# Designing a minibinder against a Selenomonas DUF4367 protein

One place from the end of the target's chain sat a tyrosine, closing a helix and followed only by a phenylalanine. Tyrosine offers a partner both an aromatic ring to lean on and a hydroxyl for hydrogen bonding. This one belonged to a DUF4367 domain-containing protein from Selenomonas, and the sequence used may be just one domain of it.

Target sequence: MMEPIVSASKKHAAALLAACLLASGSFGSAAAKSASPAVGMPNPMVEYASVHEASQAAGFTPLYLPEISGYHVSNAFVISKNLVDIRYTRDGEPGKTLTLRTAPAKRQQTKDISGIYGVKWLQRNIDDTTVFMAKVPAESKACHDGYAAYWQQDGMLFSAYAENISEAEFTHLLKDGLLDLSRIYF

The starting point was a helical minibinder of 67 residues.

Starting sequence: MSEVEKLKKEIEEAVEKLVKETGEDVDEIFLGVAFRVLEKSKNKKLARMILKSTKKPTKEAIEKKLK

The two are predicted to dock like this:
């Protein structure tokens, strides 16, 4: 029996892009990890119906973009009960996806919670915040280059990964959006 | 300093109104209001300082009224 994507609507492009992220080896962020179980790892990633439910399950409020930003939540996950991973799409631009991650620093062994490997991280200072940024080259023709960043604020770790975005556009999202929200909220 | 105090009151009132109208979590509403204020602000440094200073008092006041 074949299990096709029954809804061929707007969500078809998002599903294709998620498959590209899995193919790129963004190992901690997708169902691919649950499809290749390691010894002693029952279910590291759990999806919730909303950011609120993921927040309750994780026990902390994640960094979150509101609907007026033009980004809309497509998925909310908790990874190993320690990290909240929120996925977004953008109005009229199905190829422009965004993944935000939040975790308490004390629950993590490293400051880089992005799940992005094999990239060159460059340190930058943006309005008194140290940010590590990297270009994320696409590994297949179905995917576009993107950018990732990680930073910390008041005992919390954050990461952002955006596809099909210019460096200038990604830097603007950080400087005039995500960094400010993390500074205000946390 | 009436301008700063006026903005603090407007933030508090906007958050309270939206929480009452939508029933959504106050943290989610506050983040939305903060994003809008920052988007429209000509002085982002001042806006950040004001927003951070109002977050906890606004949340506490609203949660008290809802309980």
């Amino acid at each position: 029996m074949m299990e096709p994507i029954v809804s061929a609507s707007k969500k078809h492009a998002a599903a294709l892009l998620a498959a590209c992220l899995l193919a790129s080896g963004s190992f901690g962020s997708a169902a691919a990890k649950s499809a290749s179980p390691a010894v002693g790892m029952p279910n590291p990633m759990v999806e919730y119906a909303s950011v609120h439910e993921a927040s309750q399950a994780a026990g902390f409020t994640p960094l979150y973009l509101p609907e007026i930003s033009g980004y809309h939540v497509s998925n909310a996950f908790v990874i190993s009960k320690n990290l909240v991973d929120i996925r977004y799409t953008r109005d009229g631009e199905p190829g422009k996806t965004l993944t935000l991650r939040t975790a308490p620093a004390k629950r993590q062994q490293t400051k880089d919670i992005s799940g992005i490997y094999g990239v060159k991280w460059l340190q930058r200072n943006i309005d008194d915040t140290t940010v590590f940024m990297a270009k994320v080259p696409a590994e297949s023709k179905a995917c576009h280059d993107g950018y990732a960043a990680y930073w910390q604020q008041d005992g919390m770790l954050f990461s952002a990964y955006a596809e099909n975005i210019s460096e200038a556009e990604f830097t603007h999202l950080l400087k005039d959006g995500l960094l400010d929200l993390s500074r205000i909220y946390f | 300093m009436s301008e700063v105090e006026k903005l603090k009151k407007e933030i508090e009132e906007a958050v309270e109104k939206l929480v009452k109208e939508t029933g959504e979590d106050v943290d989610e509403i506050f983040l939305g209001v903060a994003f809008r204020v920052l988007e429209k602000s000509k002085n982002k440094k001042l806006a950040r300082m004001i927003l951070k200073s109002t977050k906890k008092p606004t949340k506490e006041a609203i949660e008290k009224k809802l309980k």

Nothing here was measured at the bench: every structure and every effect on binding was a computed prediction. Each variant was built on the working design, meaning the best one so far, and compared with it. Substitutions always refer to the binder. At the outset, the model could not place the binder on the target with confidence.

## The binder's second and third helices

The first variant combined E28N in helix 2 with L51K in helix 3, and it was less likely to bind, by the model. It traded an acid for a neutral amide and a hydrophobic side chain for a charged one. Neither it nor the starting design docked convincingly, so there were no contacts to explain the difference.

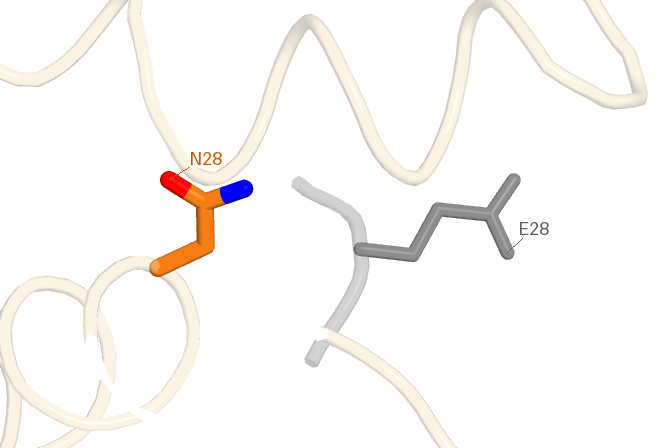
E28N, with the old side chain in gray and the new one in orange; target residues are blue in the close-ups, but none lies near enough to be drawn here. In every panel, a dashed line is a polar contact in that particular model; some don't hold up in repeat predictions, and the text doesn't count them.

With D27L and F35V in helix 2 and K55R in helix 3, computed binding went down. A charge and an aromatic ring had given way to aliphatic groups, while position 55 stayed positive. The binder's placement remained uncertain.

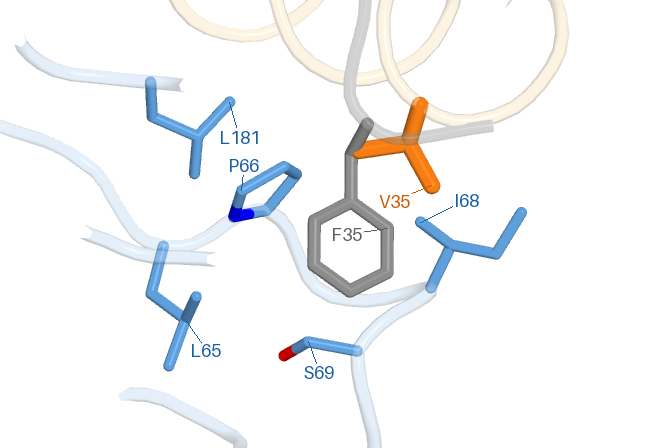
F35V, shown with target residues L65, P66, I68, S69 and L181.

R36M and K52M together were disfavored by the calculation. Methionine keeps the length and flexibility of these basic side chains without their charge, but no dependable complex emerged to show why that mattered.

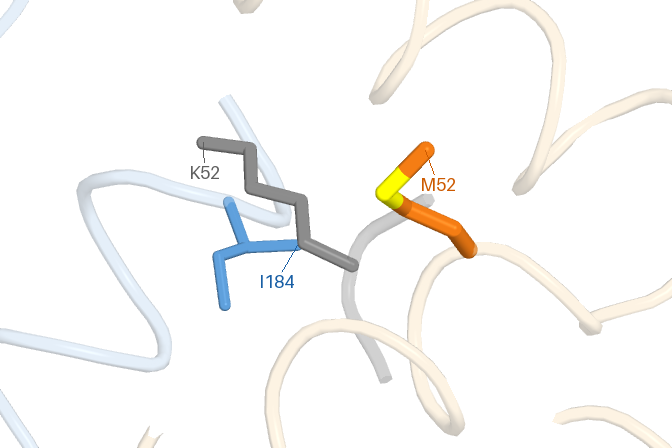
K52M beside the target's I184, with the old binder laid onto the new pose.

A variant carrying D27M, A34Y and L51Y was inferior by the score. It added considerable bulk across helices 2 and 3, yet the extra surface brought no settled binding mode.

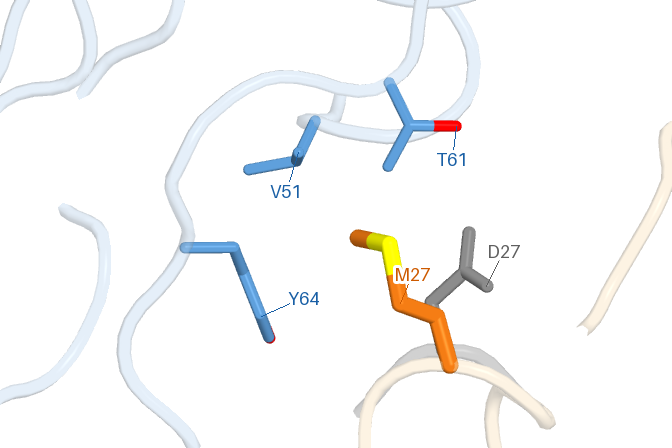
D27M with target residues V51, T61 and Y64, the old binder overlaid on the new pose.

The pair F35R and L38I, both in helix 2, was computed to be unfavorable. One put a charge in place of a ring, and the other moved a side-chain branch closer to the backbone. With the pose still unresolved, neither could be blamed, and the starting sequence remained the working design.

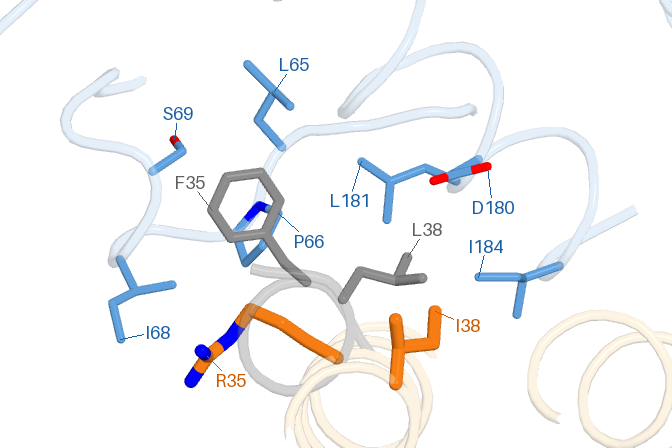
F35R and L38I amid target residues P66, I68, S69, D180, L181 and I184.

Then came L31F and E39K in helix 2 with P57E in helix 3, and computed binding went up sharply. Now the model placed the binder with confidence. Its new F31 nestled against the target's L63 and Y64, from a loop, and L181 and Y185, from the final helix. A broad, nonpolar ring plausibly bridged those two segments better than leucine could.

Neither K39 nor E57 made lasting contact with the target. They may still have contributed, since removing a proline can steady a helix and both substitutions made local changes in charge. No variant separated the three, and all were carried forward as the new working design.

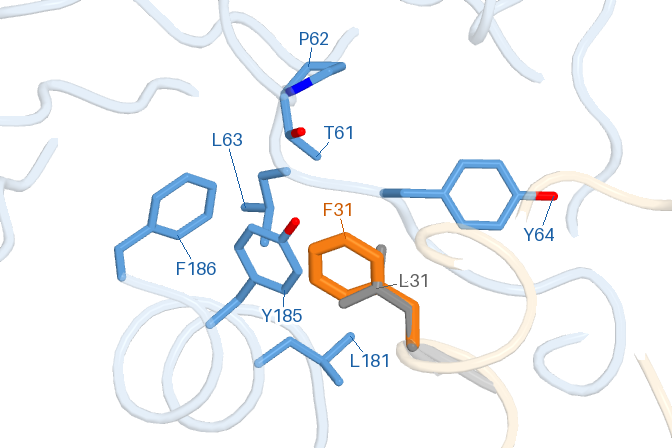
L31F among target residues L63, Y64, L181, Y185 and F186, with the old binder laid onto the new pose.

## Helix 2 and the target's hydrophobic patch

T22F, in the loop before helix 2, together with V33Y made the binder far less likely to bind, by the model. Position 22 stayed clear of the target. Where V33 had made no regular contact, Y33 lay against the target's T61, L181 and Y185 and hydrogen-bonded to the backbone of its P62. But the pose moved: binder R48 left target R183, and binder K52 lost a salt bridge with target D154. The tyrosine seemed to have gained its contacts at the expense of the existing arrangement.

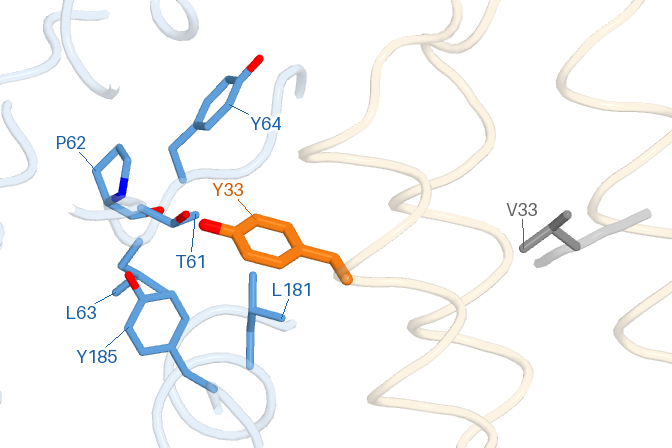
V33Y with target residues T61, P62, L181 and Y185, the old binder overlaid on the new pose.

The calculation strongly disfavored E13A in helix 1 combined with L38D. The binder's E13 had been away from the interface, whereas its L38 had rested on the target's D180 and I184. Aspartate there would remove a hydrophobic contact and bring one negative charge up to another. That was a likely reason why the model could no longer settle on a pose, though E13A was not tested apart.

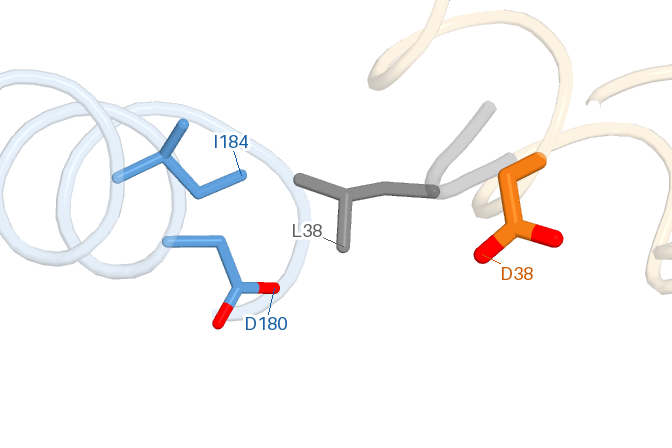
L38D next to the target's D180 and I184.

Three neighboring substitutions, I29M, F30L and F31Y, proved far inferior by the score. The binder's I29 had had no steady partner on the target, but F30 had covered target I184, and F31 had occupied the patch of L63, Y64, L181 and Y185. Shrinking one ring while making the other more polar may have undermined the core of the interface. No reliable placement survived to check that idea.

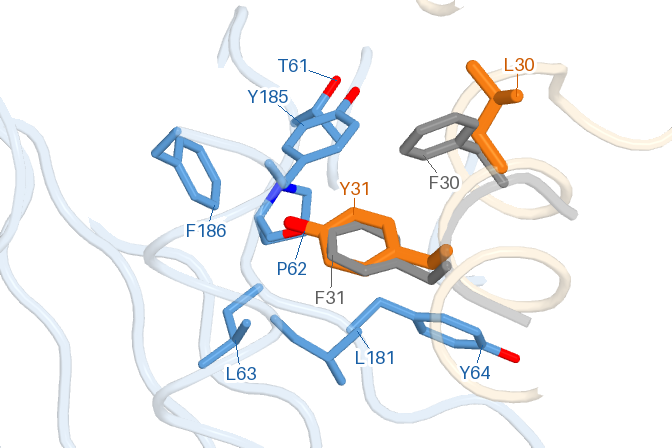
F31Y and F30L, with target residues including L63, Y64, L181 and Y185.

When F31Y was combined with K17E in helix 1 and D25E in the loop, computed binding fell steeply. Position 17 remained out of contact. The longer E25 still touched the target's H52 but lacked the hydrogen bond that D25 had made to it. Y31 kept the phenylalanine's packing partners and added a hydrogen bond to the backbone of target P62, while the binder shifted and its F35 came away from target L181. The new bond evidently did not make up for the other changes.

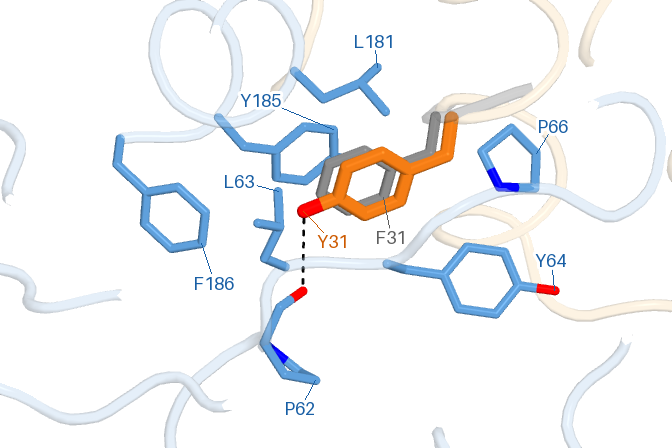
F31Y with the target's P62, L63, Y64, L181 and Y185.

F31L with K55Y was computed to be highly unfavorable. Leucine reached only the target's Y64 and F186, giving up L63, L181 and Y185. The binder's K55 had lain along target Y185 and hydrogen-bonded to its backbone, whereas Y55 leaned on target F186. In the altered pose, binder D27 also lost its hydrogen bond and packing with Y185, and binder E28 parted from target Y64. This fitted a need for phenylalanine at 31, although the loss of the lysine could have mattered as much.

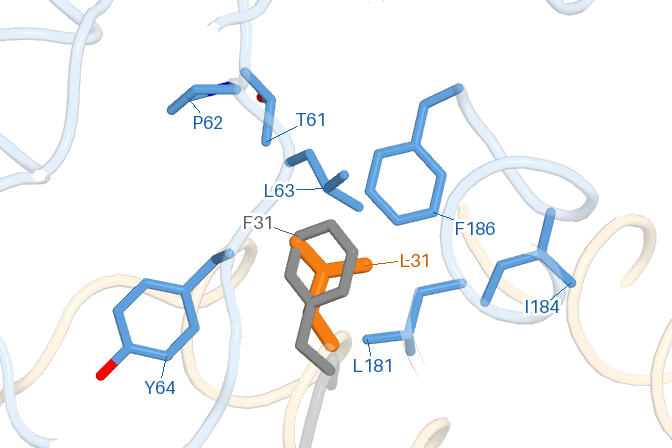
F31L, shown with target residues L63, Y64, L181, I184 and F186.

## Around the target's R183, I184 and Y185

The variant with K17R, K55L and K59E was much less likely to bind, by the model. K17R was a conservative change outside the interface. Leucine at 55, however, had no amino group to offer the backbone of target Y185, and the charge was reversed at 59, where lysine had grazed the target's T61 and Y185. The docking became uncertain. Because the end of a helix exposes backbone carbonyls and tends to suit positive partners, the two helix 3 lysines were the likelier losses.

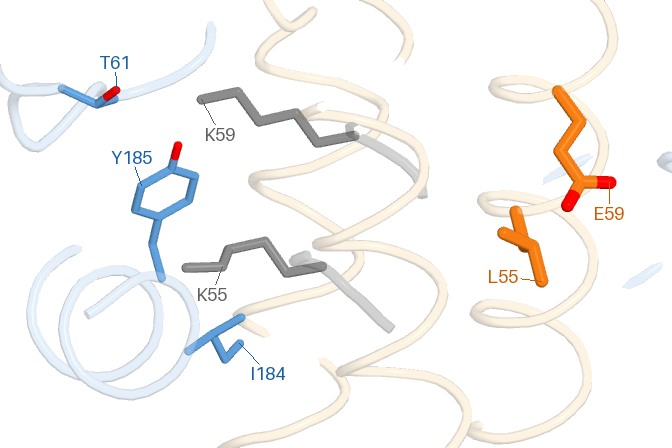
K55L and K59E near target residues T61, I184 and Y185, with the variant laid onto the earlier design's pose.

Pairing E24Y with F31Y was heavily disfavored by the calculation. Loop position 24 did not engage the target before or after. Y31 again hydrogen-bonded to the backbone of target P62, and it added target P66 to the ring's earlier neighbors. Again the binder moved, this time losing the hydrogen bond from its D27 to target Y185. Tyrosine at 31 had fared badly in three different combinations, suggesting that its hydroxyl disturbed the ring's seating, though it was never tried alone.

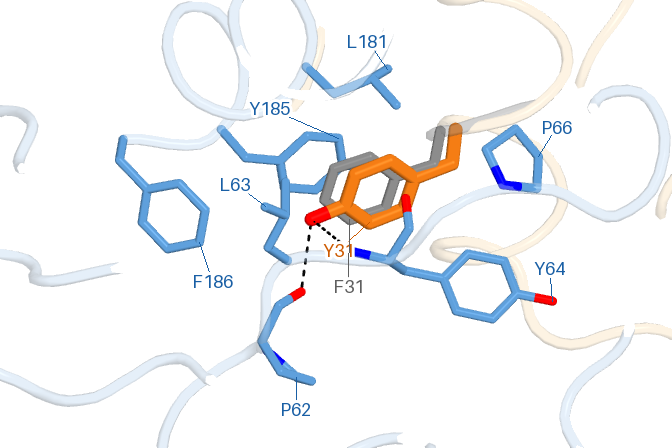
F31Y among the target's P62, L63, Y64, P66, L181 and Y185.

G32Y, R48W and K59V together drove computed binding far down. The binder's G32 had only brushed target P66, and tyrosine there pressed against both P66 and I68. In helix 3, R48 had packed along the target's D180, R183 and I184, forming a salt bridge with D180 despite the like charge of R183 nearby. Tryptophan kept only the contact with R183, and V59 just skimmed target Y185. The pose changed, and binder K55 lost its bond to the Y185 backbone. Added bulk apparently could not stand in for these polar links.

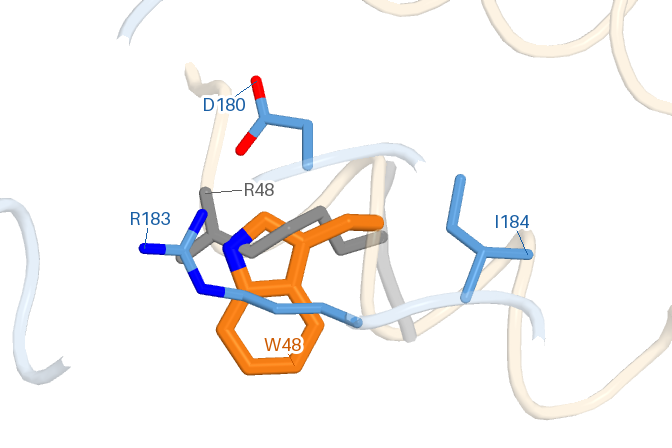
R48W facing the target's D180, R183 and I184.

I50Y with K55I, both in helix 3, was markedly inferior by the score. I55 still touched target Y185, but without the lysine's hydrogen bond. Position 50, previously unengaged, now met K10 and A13 near the start of the target's chain. In this rearranged complex, binder L7 also found target A14, and binder I11 found target L17 and L21. Those distant contacts did not rescue the variant. Tyrosine, leucine and isoleucine at 55 had each accompanied a large drop, consistent with a role for lysine's charged tip.

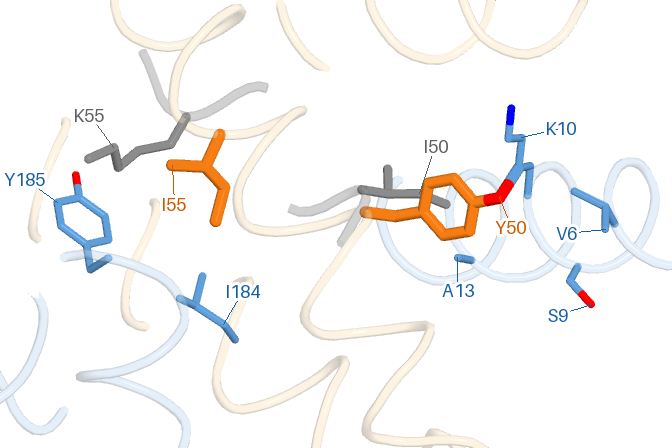
K55I and I50Y with target residues K10, A13, I184 and Y185, the old binder overlaid on the new pose.

## Helix 1, the loop and the rim of the interface

E12K in helix 1 with T22A in the loop was favored by the calculation. Neither position held on to the target, before or after. The gain appeared elsewhere, as binder F31 extended its packing to target F186. An effect on the binder's shape or charge was possible, but the contacts did not reveal the cause or which substitution mattered. Both were kept in the working design.

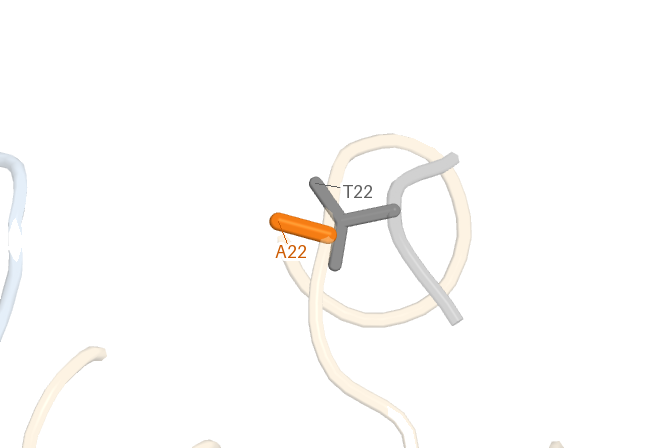
T22A, with the old binder laid onto the new pose and no target residue close enough to draw.

For D25K, F35Y and L51Y together, computed binding dropped a long way. All three altered residues at the interface. The binder's D25 had hydrogen-bonded to target H52, its F35 had sat against target P66, I68, S69 and L181, and its L51 had touched target I184. The variant had no trustworthy pose. A reversed charge, a hydroxyl on a largely nonpolar surface or crowding at I184 could each have been responsible.

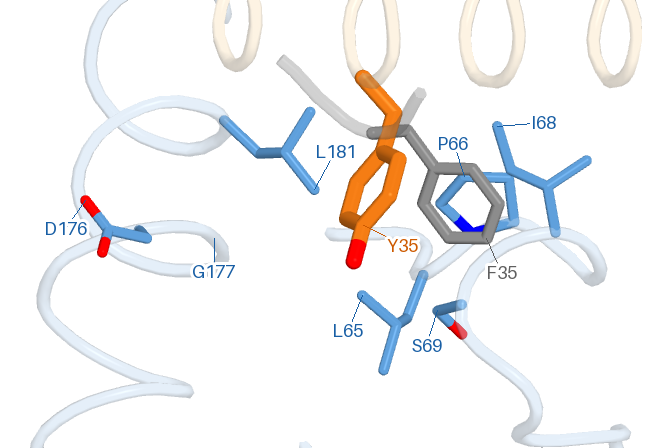
F35Y surrounded by target residues including P66, I68, S69 and L181.

E28F with L51P was computed to be strongly unfavorable. The binder's E28 had hydrogen-bonded to the backbone of target H52 and lain against target Y64, while F28 made only a glancing contact with target Y185. P51 lost the leucine's hold on target I184. As the binder repositioned, its R48 also left I184, and its K59 lost a hydrogen bond to Y185. Proline may have distorted helix 3 just as the phenylalanine removed a polar anchor from helix 2.

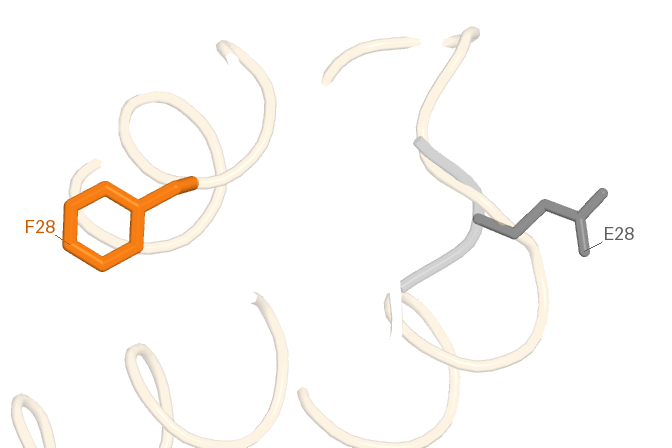
E28F, with the old binder overlaid on the new pose and no target residue near enough to appear.

## The whole interface

The best design overall carried E12K, T22A, L31F, E39K and P57E. It was far more likely to bind than the starting design, by the model, and its interface was predicted with confidence.

Final sequence: MSEVEKLKKEIKEAVEKLVKEAGEDVDEIFFGVAFRVLKKSKNKKLARMILKSTKKETKEAIEKKLK

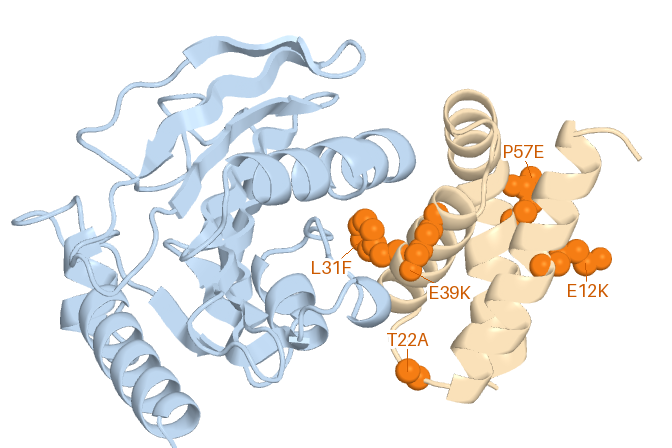
The final complex, with the target in pale blue, the binder in pale orange and the side chains that differ from the start as orange spheres.

The predictions favored a hydrophobic center supplied by the binder's helix 2. Phenylalanine at 31 sat among the target's L63, Y64, L181, Y185 and F186. It was flanked by F30 on target I184 and Y185, and by F35 on target P66, I68, S69 and L181. The binder's small A34 and its leucines at 38 and 51 completed the cover over I184.

Around that center, the model preferred polar side chains with specific partners. The binder's D25 and E28 hydrogen-bonded to the side chain or backbone of target H52, and its D27 to target T61 and Y185. Helix 3 supplied long, basic residues: R48 paired with target D180, K52 and K55 reached the backbone of target R183 and Y185 respectively, and K59 hydrogen-bonded to Y185.

Since substitutions always came in groups, the cautions were inferences. The calculations argued against tyrosine or leucine at 31, an acid at 38 facing target D180, proline within helix 3, and hydrophobic replacements for R48, K55 or the acids at the rim. They also disfavored variants with new tyrosines at 32, 33 or 50, which gained contacts in shifted poses. What the predictions favored for this target was a snug, nonpolar core built on phenylalanine, with its rim of hydrogen bonds and salt bridges left intact.